# An antibody Fv against the loops of an Immunity protein 45 domain-containing protein

A tyrosine in one loop of the target, an Immunity protein 45 domain-containing protein, sits among three light-chain residues of the starting antibody Fv. The heavy chain meets the lysine, glycine, aspartate and leucine just before it. Every statement about binding here rests on a prediction of the interface, with structures and outcomes alike computed rather than measured.

Target sequence: MKLVDCNMDWFPHGTVFRLPGKYPYENLVDFMVYDPAITDRGQGLMVSSGYKAGLILVLLPKESSTKGDLYRHSIEKNWLIKNWSQWVYPECPVSEVYVSEGYNAEPISMALT

Starting Fv: VH: EVQLVQSGAEVKKPGASVKVSCKASGYTFTSYWIYWVRQAPGQGLEWIGEIDPGDGSANFNEKFKSRATLTVDTSTSTAYLELSSLRSEDTAVYYCARLTEHSYWGQGTLVTVSS VL: DIQMTQSPSSLSASVGDRVTITCKASQNVHSMLAWFQQKPGKAPKGLIYSASILFSGVPSRFSGSGSGTDFTLTISSLQPEDFATYYCQQGYGEDYTFGQGTKVEIK

Predicted complex (target, then binder):
Amino acid sequence: MKLVDCNMDWFPHGTVFRLPGKYPYENLVDFMVYDPAITDRGQGLMVSSGYKAGLILVLLPKESSTKGDLYRHSIEKNWLIKNWSQWVYPECPVSEVYVSEGYNAEPISMALT
Amino acid sequence: EVQLVQSGAEVKKPGASVKVSCKASGYTFTSYWIYWVRQAPGQGLEWIGEIDPGDGSANFNEKFKSRATLTVDTSTSTAYLELSSLRSEDTAVYYCARLTEHSYWGQGTLVTVSS
Amino acid sequence: DIQMTQSPSSLSASVGDRVTITCKASQNVHSMLAWFQQKPGKAPKGLIYSASILFSGVPSRFSGSGSGTDFTLTISSLQPEDFATYYCQQGYGEDYTFGQGTKVEIK
């Protein structure tokens, strides 16, 4: 589902943004929301796909996060849309970004042979 | 040592206001939000709101938004909850808390609203 | 408004029992869920935040799991000090809402 059209108001850790990438990324690149564990910053985005997987893309400012200390582990949708060009990836318009709640992994089957 | 010390019990009449204080010590007051929760006798917990002492921004439970005010005084490291237009159903113990990876709570303040 | 429904409302258990308490949200709250413990006459105590992360100083016999709408608090081996009321709270909505509570009593 597209980021601009989704019904989520906040994006917690593990949320994945998939979008068209330009060099040095592949034609599709994933950015994942993560906890930078830094008290004077908001959430982080890391590259979670391709050759650059594990690269810290950006540490977002404190105002990008949901309010309150107990539940402040999410990026506010409206802030992210408004600030995408300045803070995240201006090479892709925010209208072309897709969002998912995270990666799904299938359980390991005991019947594997 | 982190401590949150609340003001004493209050008895109020319907229609009055009450102001509960929560004095913080043992940490940098402006770096952490203060949460407010209440519990009516024999009932469960109810979130009232939260305030950032750093800039005074606050979030409220919609149920209380028209009657509740959250403020801070950074010079005394004290947070305040004021609840106006009191009703008998506002009778409860009121708690302040600082909740991050640590759970620090005030001792509670009983507010009794009776005619 | 997001409603949180706990099950069971009460249970009786013996020291050493494995206890599970569930919390169901009326809509997706992702992992923005916390668990609290409260003993009579005392302030609540945080146990779990972000659905599965222990608050500092909480014993490892406590664990939380789930995401979205269905959450579980587990006590792997109940101790005498664990007899209390347990509440979940969601923090995804603009109104943070608690479940109605689950009382854990001595059998």

Numbering runs sequentially along each chain, not by an antibody scheme. Each candidate is made from, and compared with, the parent sequence, meaning the best design up to that point.

## The heavy chain at target Asp69 and Leu70

The first candidate combines heavy-chain Tyr32→Asp and Thr100→Leu. The tyrosine, in CDR-H1, grazes target Asp69, and the threonine, in CDR-H3, rests against it. The pair is predicted to bind better and enters the parent sequence. Leu100 keeps the contact, while heavy-chain Tyr35 and Glu50 gain hydrogen bonds to the backbone of target Gly68. These may outweigh the repulsion from placing Asp32 near Asp69, but neither mutation can be credited alone.

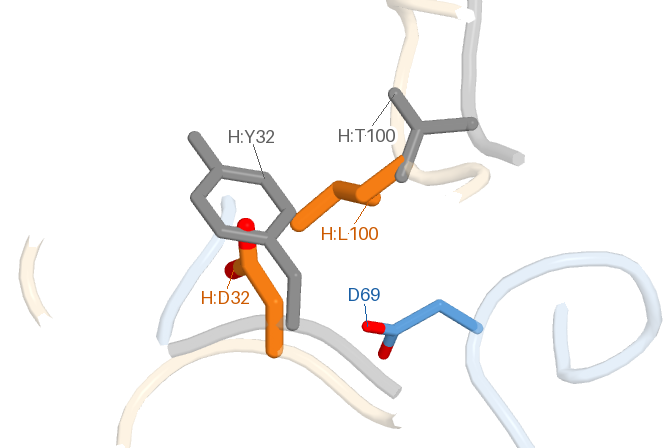
Heavy-chain Tyr32→Asp and Thr100→Leu beside target Asp69, with old side chains gray, new ones orange and the target blue. Here and below, any dashes link polar atoms that lie close in one sampled model; the discussion ignores those that don't recur across predictions.

Heavy-chain Leu99→Met changes a CDR-H3 residue lying against target Leu70. Predicted binding is about the same, so the parent sequence stays. Methionine makes the same contact, suggesting that either nonpolar side chain serves, though heavy-chain Tyr35 loses its bond to target Gly68.

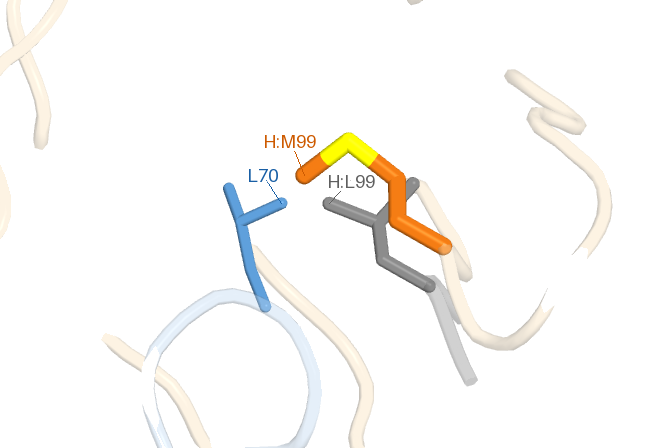
Heavy-chain Leu99→Met beside target Leu70.

Heavy-chain Tyr35→Leu removes a CDR-H1 ring that lies along target Gly68, Asp69 and Leu70 and hydrogen-bonds to their backbone. The predicted loss is large. The model cannot place this Fv reliably, leaving no contacts to explain why.

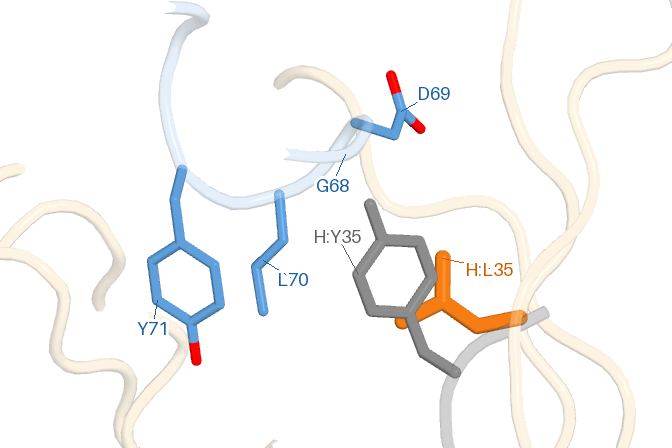
Heavy-chain Tyr35→Leu with target Gly68 through Tyr71.

Next come heavy-chain Asp32→Glu, near the negative charge of target Asp69, and Leu99→Ile, against target Leu70. Together they are expected to hurt badly, and no dependable binding geometry emerges. Both mutations look conservative, and their effects cannot be separated.

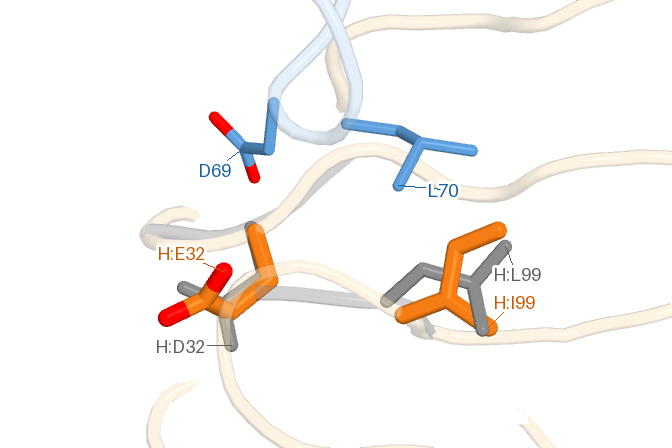
Heavy-chain Asp32→Glu and Leu99→Ile, laid onto the earlier design's pose, with target Asp69 and Leu70.

## The light chain at target Met8 to Pro12

Light-chain His30→Gln alters a CDR-L1 residue touching target Met8, Pro12 and Glu101. The result is a predicted gain, and the mutation is carried forward. Gln30 lies against target Met8 and Trp10 and hydrogen-bonds to the backbone of Asp9 and Trp10. Nearby, light-chain Met32 reaches Trp10, and light-chain Tyr92 bonds to the side chain of Asp9 instead of its backbone. Glutamine's flexible amide, both donor and acceptor, probably suits this accessible stretch of backbone.

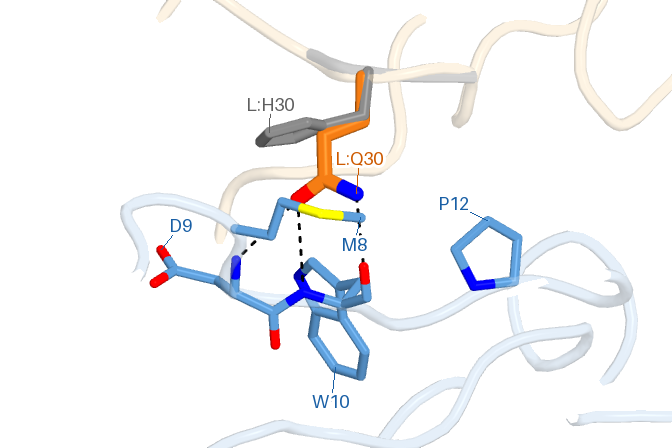
Light-chain His30→Gln with target Met8, Asp9, Trp10 and Pro12, the old binder laid onto the new pose.

## Both chains along target Thr66 to Tyr71

Heavy-chain Trp33→Arg is paired with light-chain Gln89→Asp. The tryptophan covers target Lys67, Gly68 and Asp69, while the glutamine touches and hydrogen-bonds to target Tyr71. This candidate is predicted to bind far worse. Arg33 bonds to the backbone of target Thr66 but leaves Lys67, and Asp89 holds Tyr71 only through its own backbone. Lost packing at either site could be responsible.

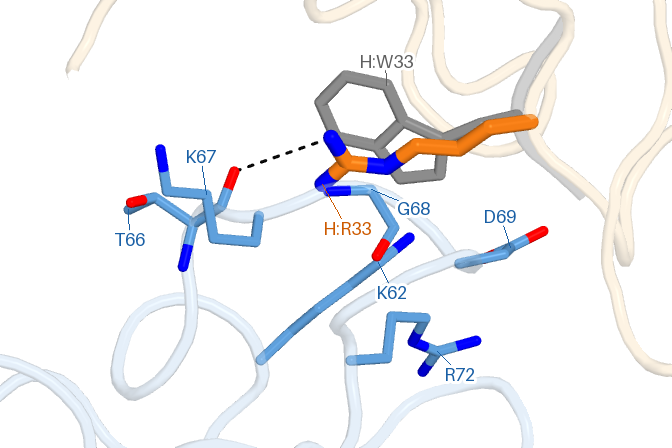
Heavy-chain Trp33→Arg with target Thr66 through Asp69.

Heavy-chain Glu50→Tyr replaces a CDR-H2 residue bonded to the backbone of target Gly68, and light-chain Leu33→Met replaces one that only brushes target Tyr71. A large predicted loss follows. Tyr50 trades the bond for contact with target Lys67, and Met33 remains peripheral. Light-chain Ala34 and Gln89 also lose their packing against Tyr71, so the loop probably sits less snugly.

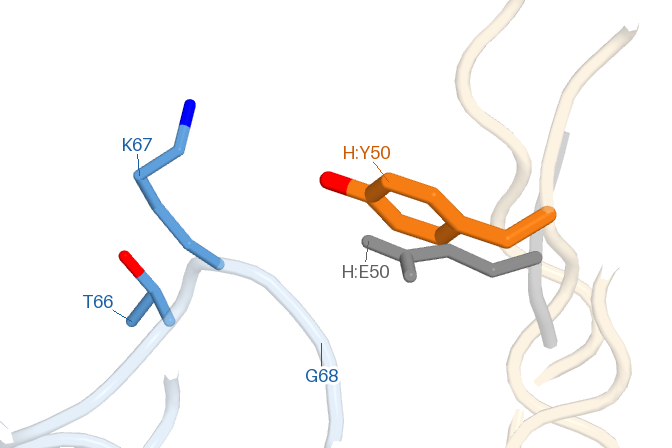
Heavy-chain Glu50→Tyr with target Thr66, Lys67 and Gly68.

Another candidate joins heavy-chain Leu100→Ser, against target Asp69, with light-chain Leu33→Val, at the fringe of target Tyr71. Predicted binding holds level, and neither is kept. Both contacts persist, and heavy-chain Leu99 gains a backbone-to-backbone hydrogen bond with target Leu70. Position 100 apparently does not need a large nonpolar side chain.

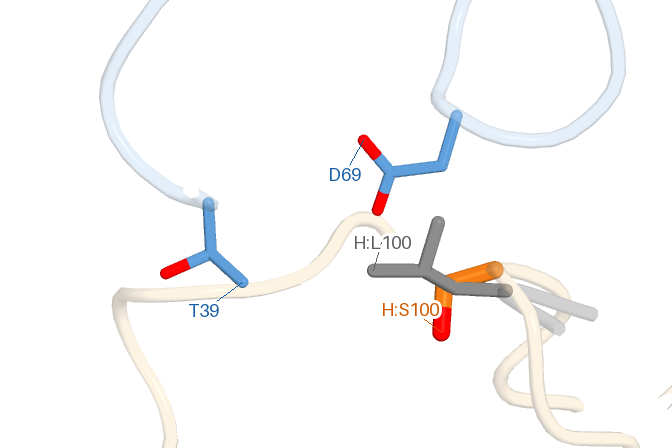
Heavy-chain Leu100→Ser with target Thr39 and Asp69.

## CDR-L3 at target Asp9 and Lys67

Light-chain Tyr92→Val and Gly93→Arg change neighbours whose backbones both bond to target Lys67. The tyrosine also lies against target Asp9 and Trp10, hydrogen-bonding to the former. The pair is expected to hurt greatly. Arg93 forms a salt bridge with Asp9, but Val92 scarcely reaches the target, the Fv shifts, and heavy-chain contacts with target Thr66, Gly68 and Leu70 are lost. The new charge pair seems a poor exchange for the original fit.

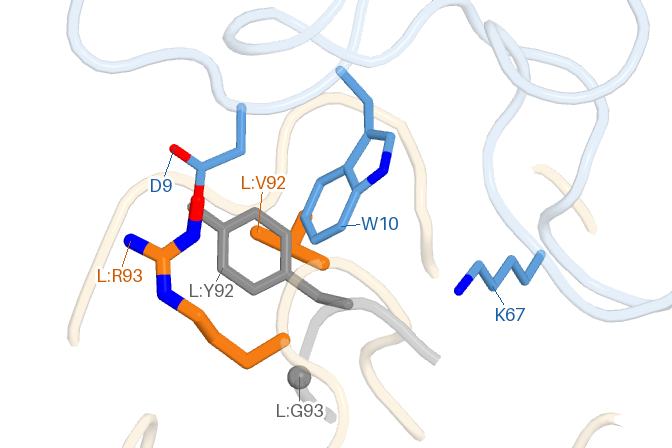
Light-chain Tyr92→Val and Gly93→Arg with target Asp9, Trp10 and Lys67.

Light-chain Tyr92→Arg removes that same ring, this time alongside light-chain Tyr49→Ala, at a framework position touching target His73. The candidate is predicted to bind worse. Arg92 makes a salt bridge with target Asp9 and bonds to the backbone of Asn7, but gives up Trp10. Ala49 loses His73 and only skims target Leu70. Either missing aromatic contact may account for the decline.

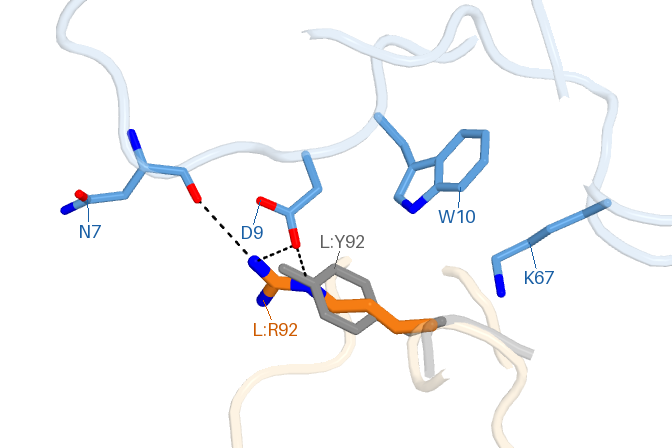
Light-chain Tyr92→Arg with target Asn7, Asp9, Trp10 and Lys67.

Light-chain Tyr96→Arg exchanges a ring resting against target Lys67 and Tyr71. It brings a predicted loss. Arg96 still touches Tyr71 and bonds to the Lys67 backbone, but heavy-chain Glu50 and Asn59 lose their bonds to the loop, even as other contacts form. A neutral ring plausibly suits the lysine's surroundings better than a second positive charge.

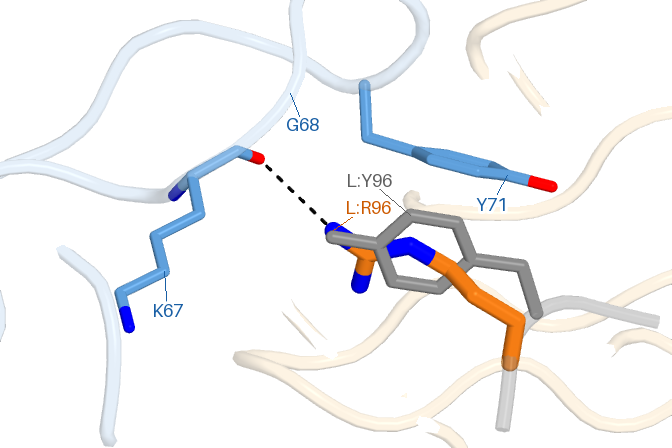
Light-chain Tyr96→Arg with target Lys67, Gly68 and Tyr71.

## CDR-H1 around target Gly68 and Asp69

Heavy-chain Trp33→Lys takes the indole off target Lys67 through Asp69, while light-chain Gly93→Gln adds a side chain where the backbone bonds to Lys67. Predicted binding falls steeply. Gln93 keeps that bond, but Lys33 bonds to the Lys67 backbone instead of covering the residue, and heavy-chain Glu50, Asn59 and Leu99 lose contacts. Both candidates lacking Trp33 suggest that its broad ring matters, though neither isolates it.

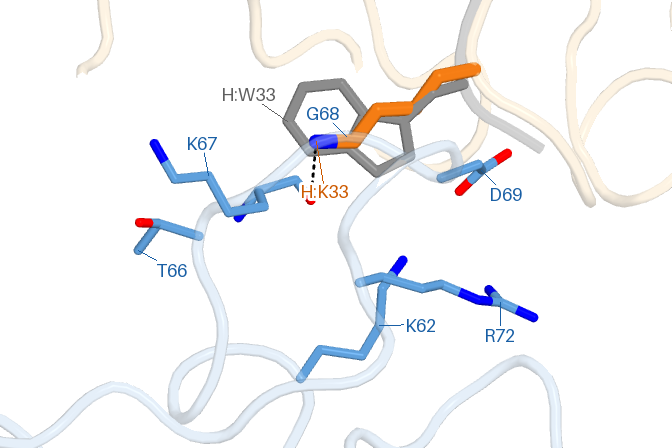
Heavy-chain Trp33→Lys with target Thr66 through Asp69.

Heavy-chain Ser31→Gln lengthens a residue in glancing contact with target Asp69. The prediction is essentially unchanged, and serine stays. Gln31 only brushes target Thr39 and Asp69, probably too lightly to matter.

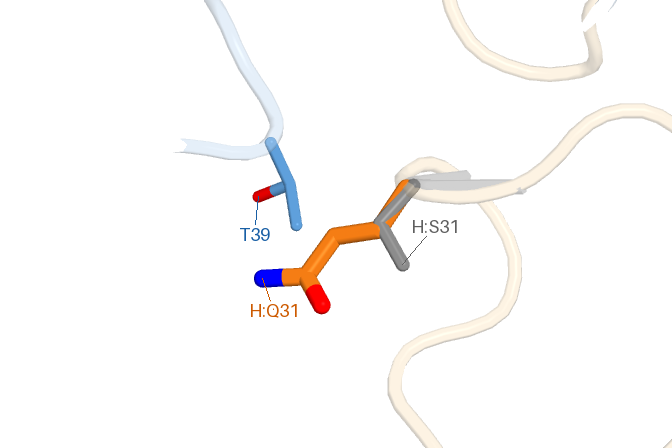
Heavy-chain Ser31→Gln beside target Thr39.

Heavy-chain Tyr35→Glu replaces a ring that now touches target Gly68 and Leu70 and bonds to the backbone of Asp69 and Leu70. It is expected to make little difference and is not adopted. Glu35 has no consistent target contact, while light-chain Tyr49 picks up Leu70. Tyrosine thus seems dispensable, and the contacts do not explain why leucine fares so differently from glutamate.

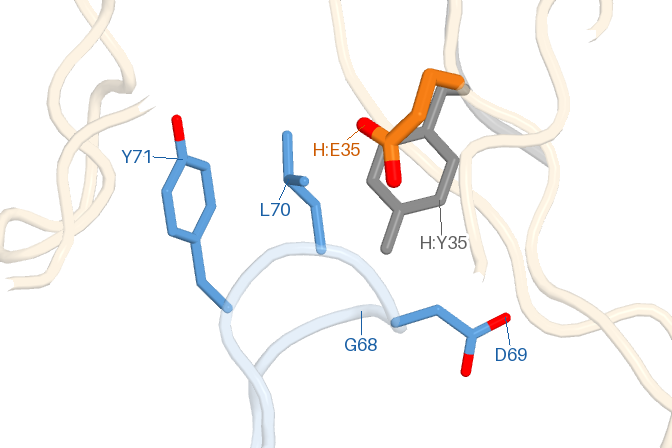
Heavy-chain Tyr35→Glu with target Gly68 through Tyr71.

## Between the chains at target Leu70 and Tyr71

Light-chain Tyr49→His and Phe55→Leu shrink residues touching target His73 and Leu70, respectively. The pair is expected to help, and both join the parent sequence. His49 stays against His73, Leu55 makes no lasting contact, and light-chain framework residue Phe36 now meets Leu70. The smaller side chains may let the target leucine settle toward the framework, though their separate contributions are unknown.

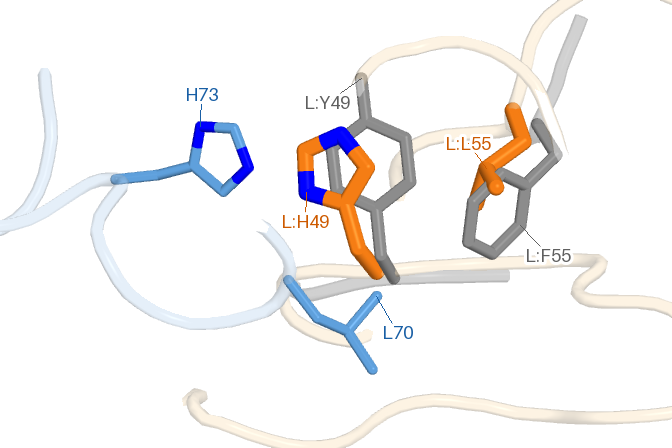
Light-chain Tyr49→His and Phe55→Leu with target Leu70 and His73.

Heavy-chain Tyr35→Thr comes with heavy-chain Asn59→Leu. In this parent sequence the tyrosine touches just target Leu70, and the asparagine bonds to the backbone of target Thr66. The candidate is predicted to bind much worse. Thr35 bonds to target Asp69, and Leu59 leans on target Lys67. Heavy-chain Asp32 and Trp33 reach target Arg72, but the earlier bonds to Thr66, Gly68 and Asp69 disappear, suggesting a less favourable grip on the loop.

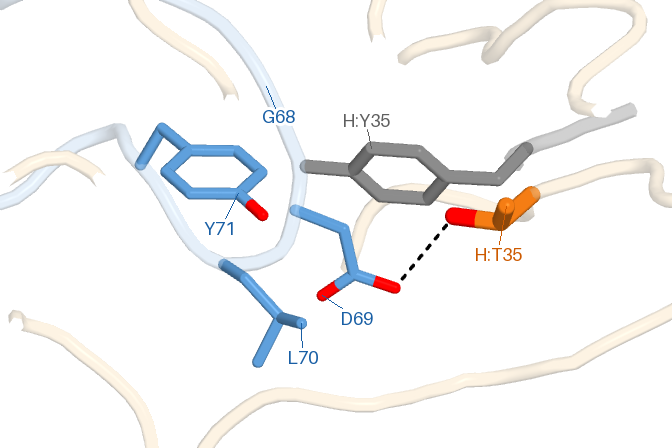
Heavy-chain Tyr35→Thr with target Gly68 through Tyr71.

Light-chain Met32→Asp and Tyr96→Phe alter two residues touching target Lys67 and Tyr71, the methionine also reaching target Trp10. The outcome is a large predicted loss. Asp32 trades all three packing contacts for a salt bridge with Lys67, Phe96 retains only Tyr71, and light-chain Tyr92 and Gly93 lose their backbone bonds to Lys67. The carboxylate may draw the lysine away from those partners, though the missing hydroxyl could also contribute.

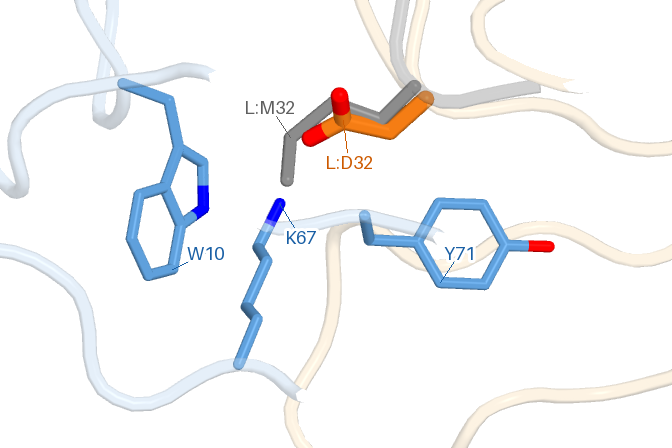
Light-chain Met32→Asp with target Trp10, Lys67 and Tyr71.

Light-chain Ala34→Met enlarges a residue tucked against target Leu70 and Tyr71. This is expected to hurt. Met34 touches both, and heavy-chain Tyr35 gains a bond to target Asp69, but light-chain Phe36 loses Leu70. The extra bulk probably crowds the space between the chains.

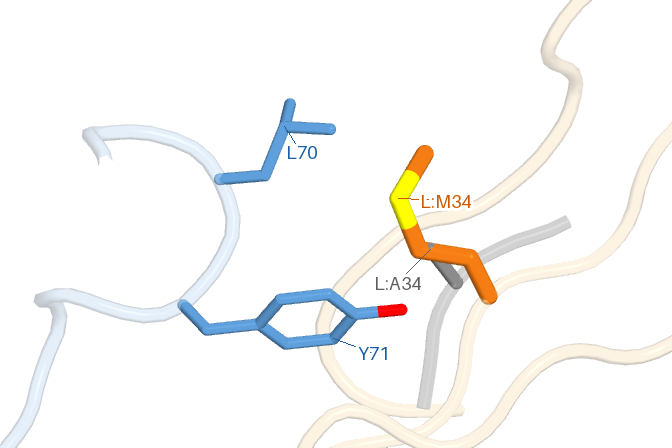
Light-chain Ala34→Met with target Leu70 and Tyr71.

## The whole interface

The best design carries heavy-chain Tyr32→Asp and Thr100→Leu with light-chain His30→Gln, Tyr49→His and Phe55→Leu. It is predicted to bind far better than the starting Fv, and its interface is modelled with confidence.

Final Fv: VH: EVQLVQSGAEVKKPGASVKVSCKASGYTFTSDWIYWVRQAPGQGLEWIGEIDPGDGSANFNEKFKSRATLTVDTSTSTAYLELSSLRSEDTAVYYCARLLEHSYWGQGTLVTVSS VL: DIQMTQSPSSLSASVGDRVTITCKASQNVQSMLAWFQQKPGKAPKGLIHSASILLSGVPSRFSGSGSGTDFTLTISSLQPEDFATYYCQQGYGEDYTFGQGTKVEIK

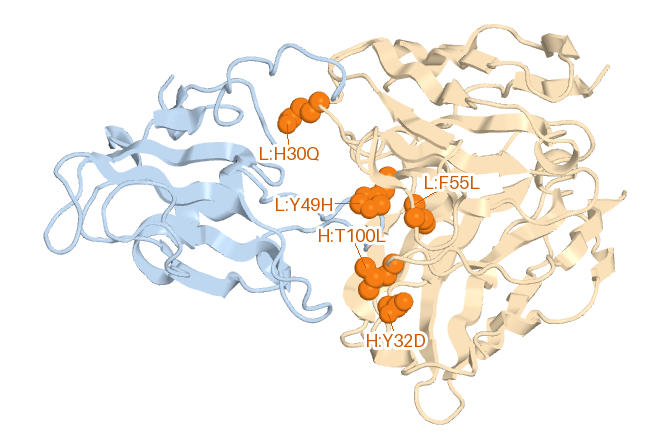
The final complex, target pale blue and binder pale orange, with side chains that differ from the start as orange spheres.

The predictions favour a close fit around target Lys67 through Tyr71. On the light chain, that means a small residue at 34, an amide at 89, methionine at 32 and tyrosine at 96, with histidine at 49 and leucine at 55 as a pair. On the heavy chain, they favour a broad ring at 33, leucine or methionine at 99, and polar residues at 50 and 59 that bond to the target backbone. At target Asp9 and Trp10, they favour light-chain glutamine at 30 and an aromatic ring at 92. Many of these preferences rest on paired mutations and remain tentative.

Heavy-chain positions 31 and 100 appear tolerant, while 35 accepts tyrosine or glutamate but not leucine. The predictions argue against bulk at light-chain 34, arginine at light-chain 96, and giving up packing or backbone hydrogen bonds to gain a salt bridge.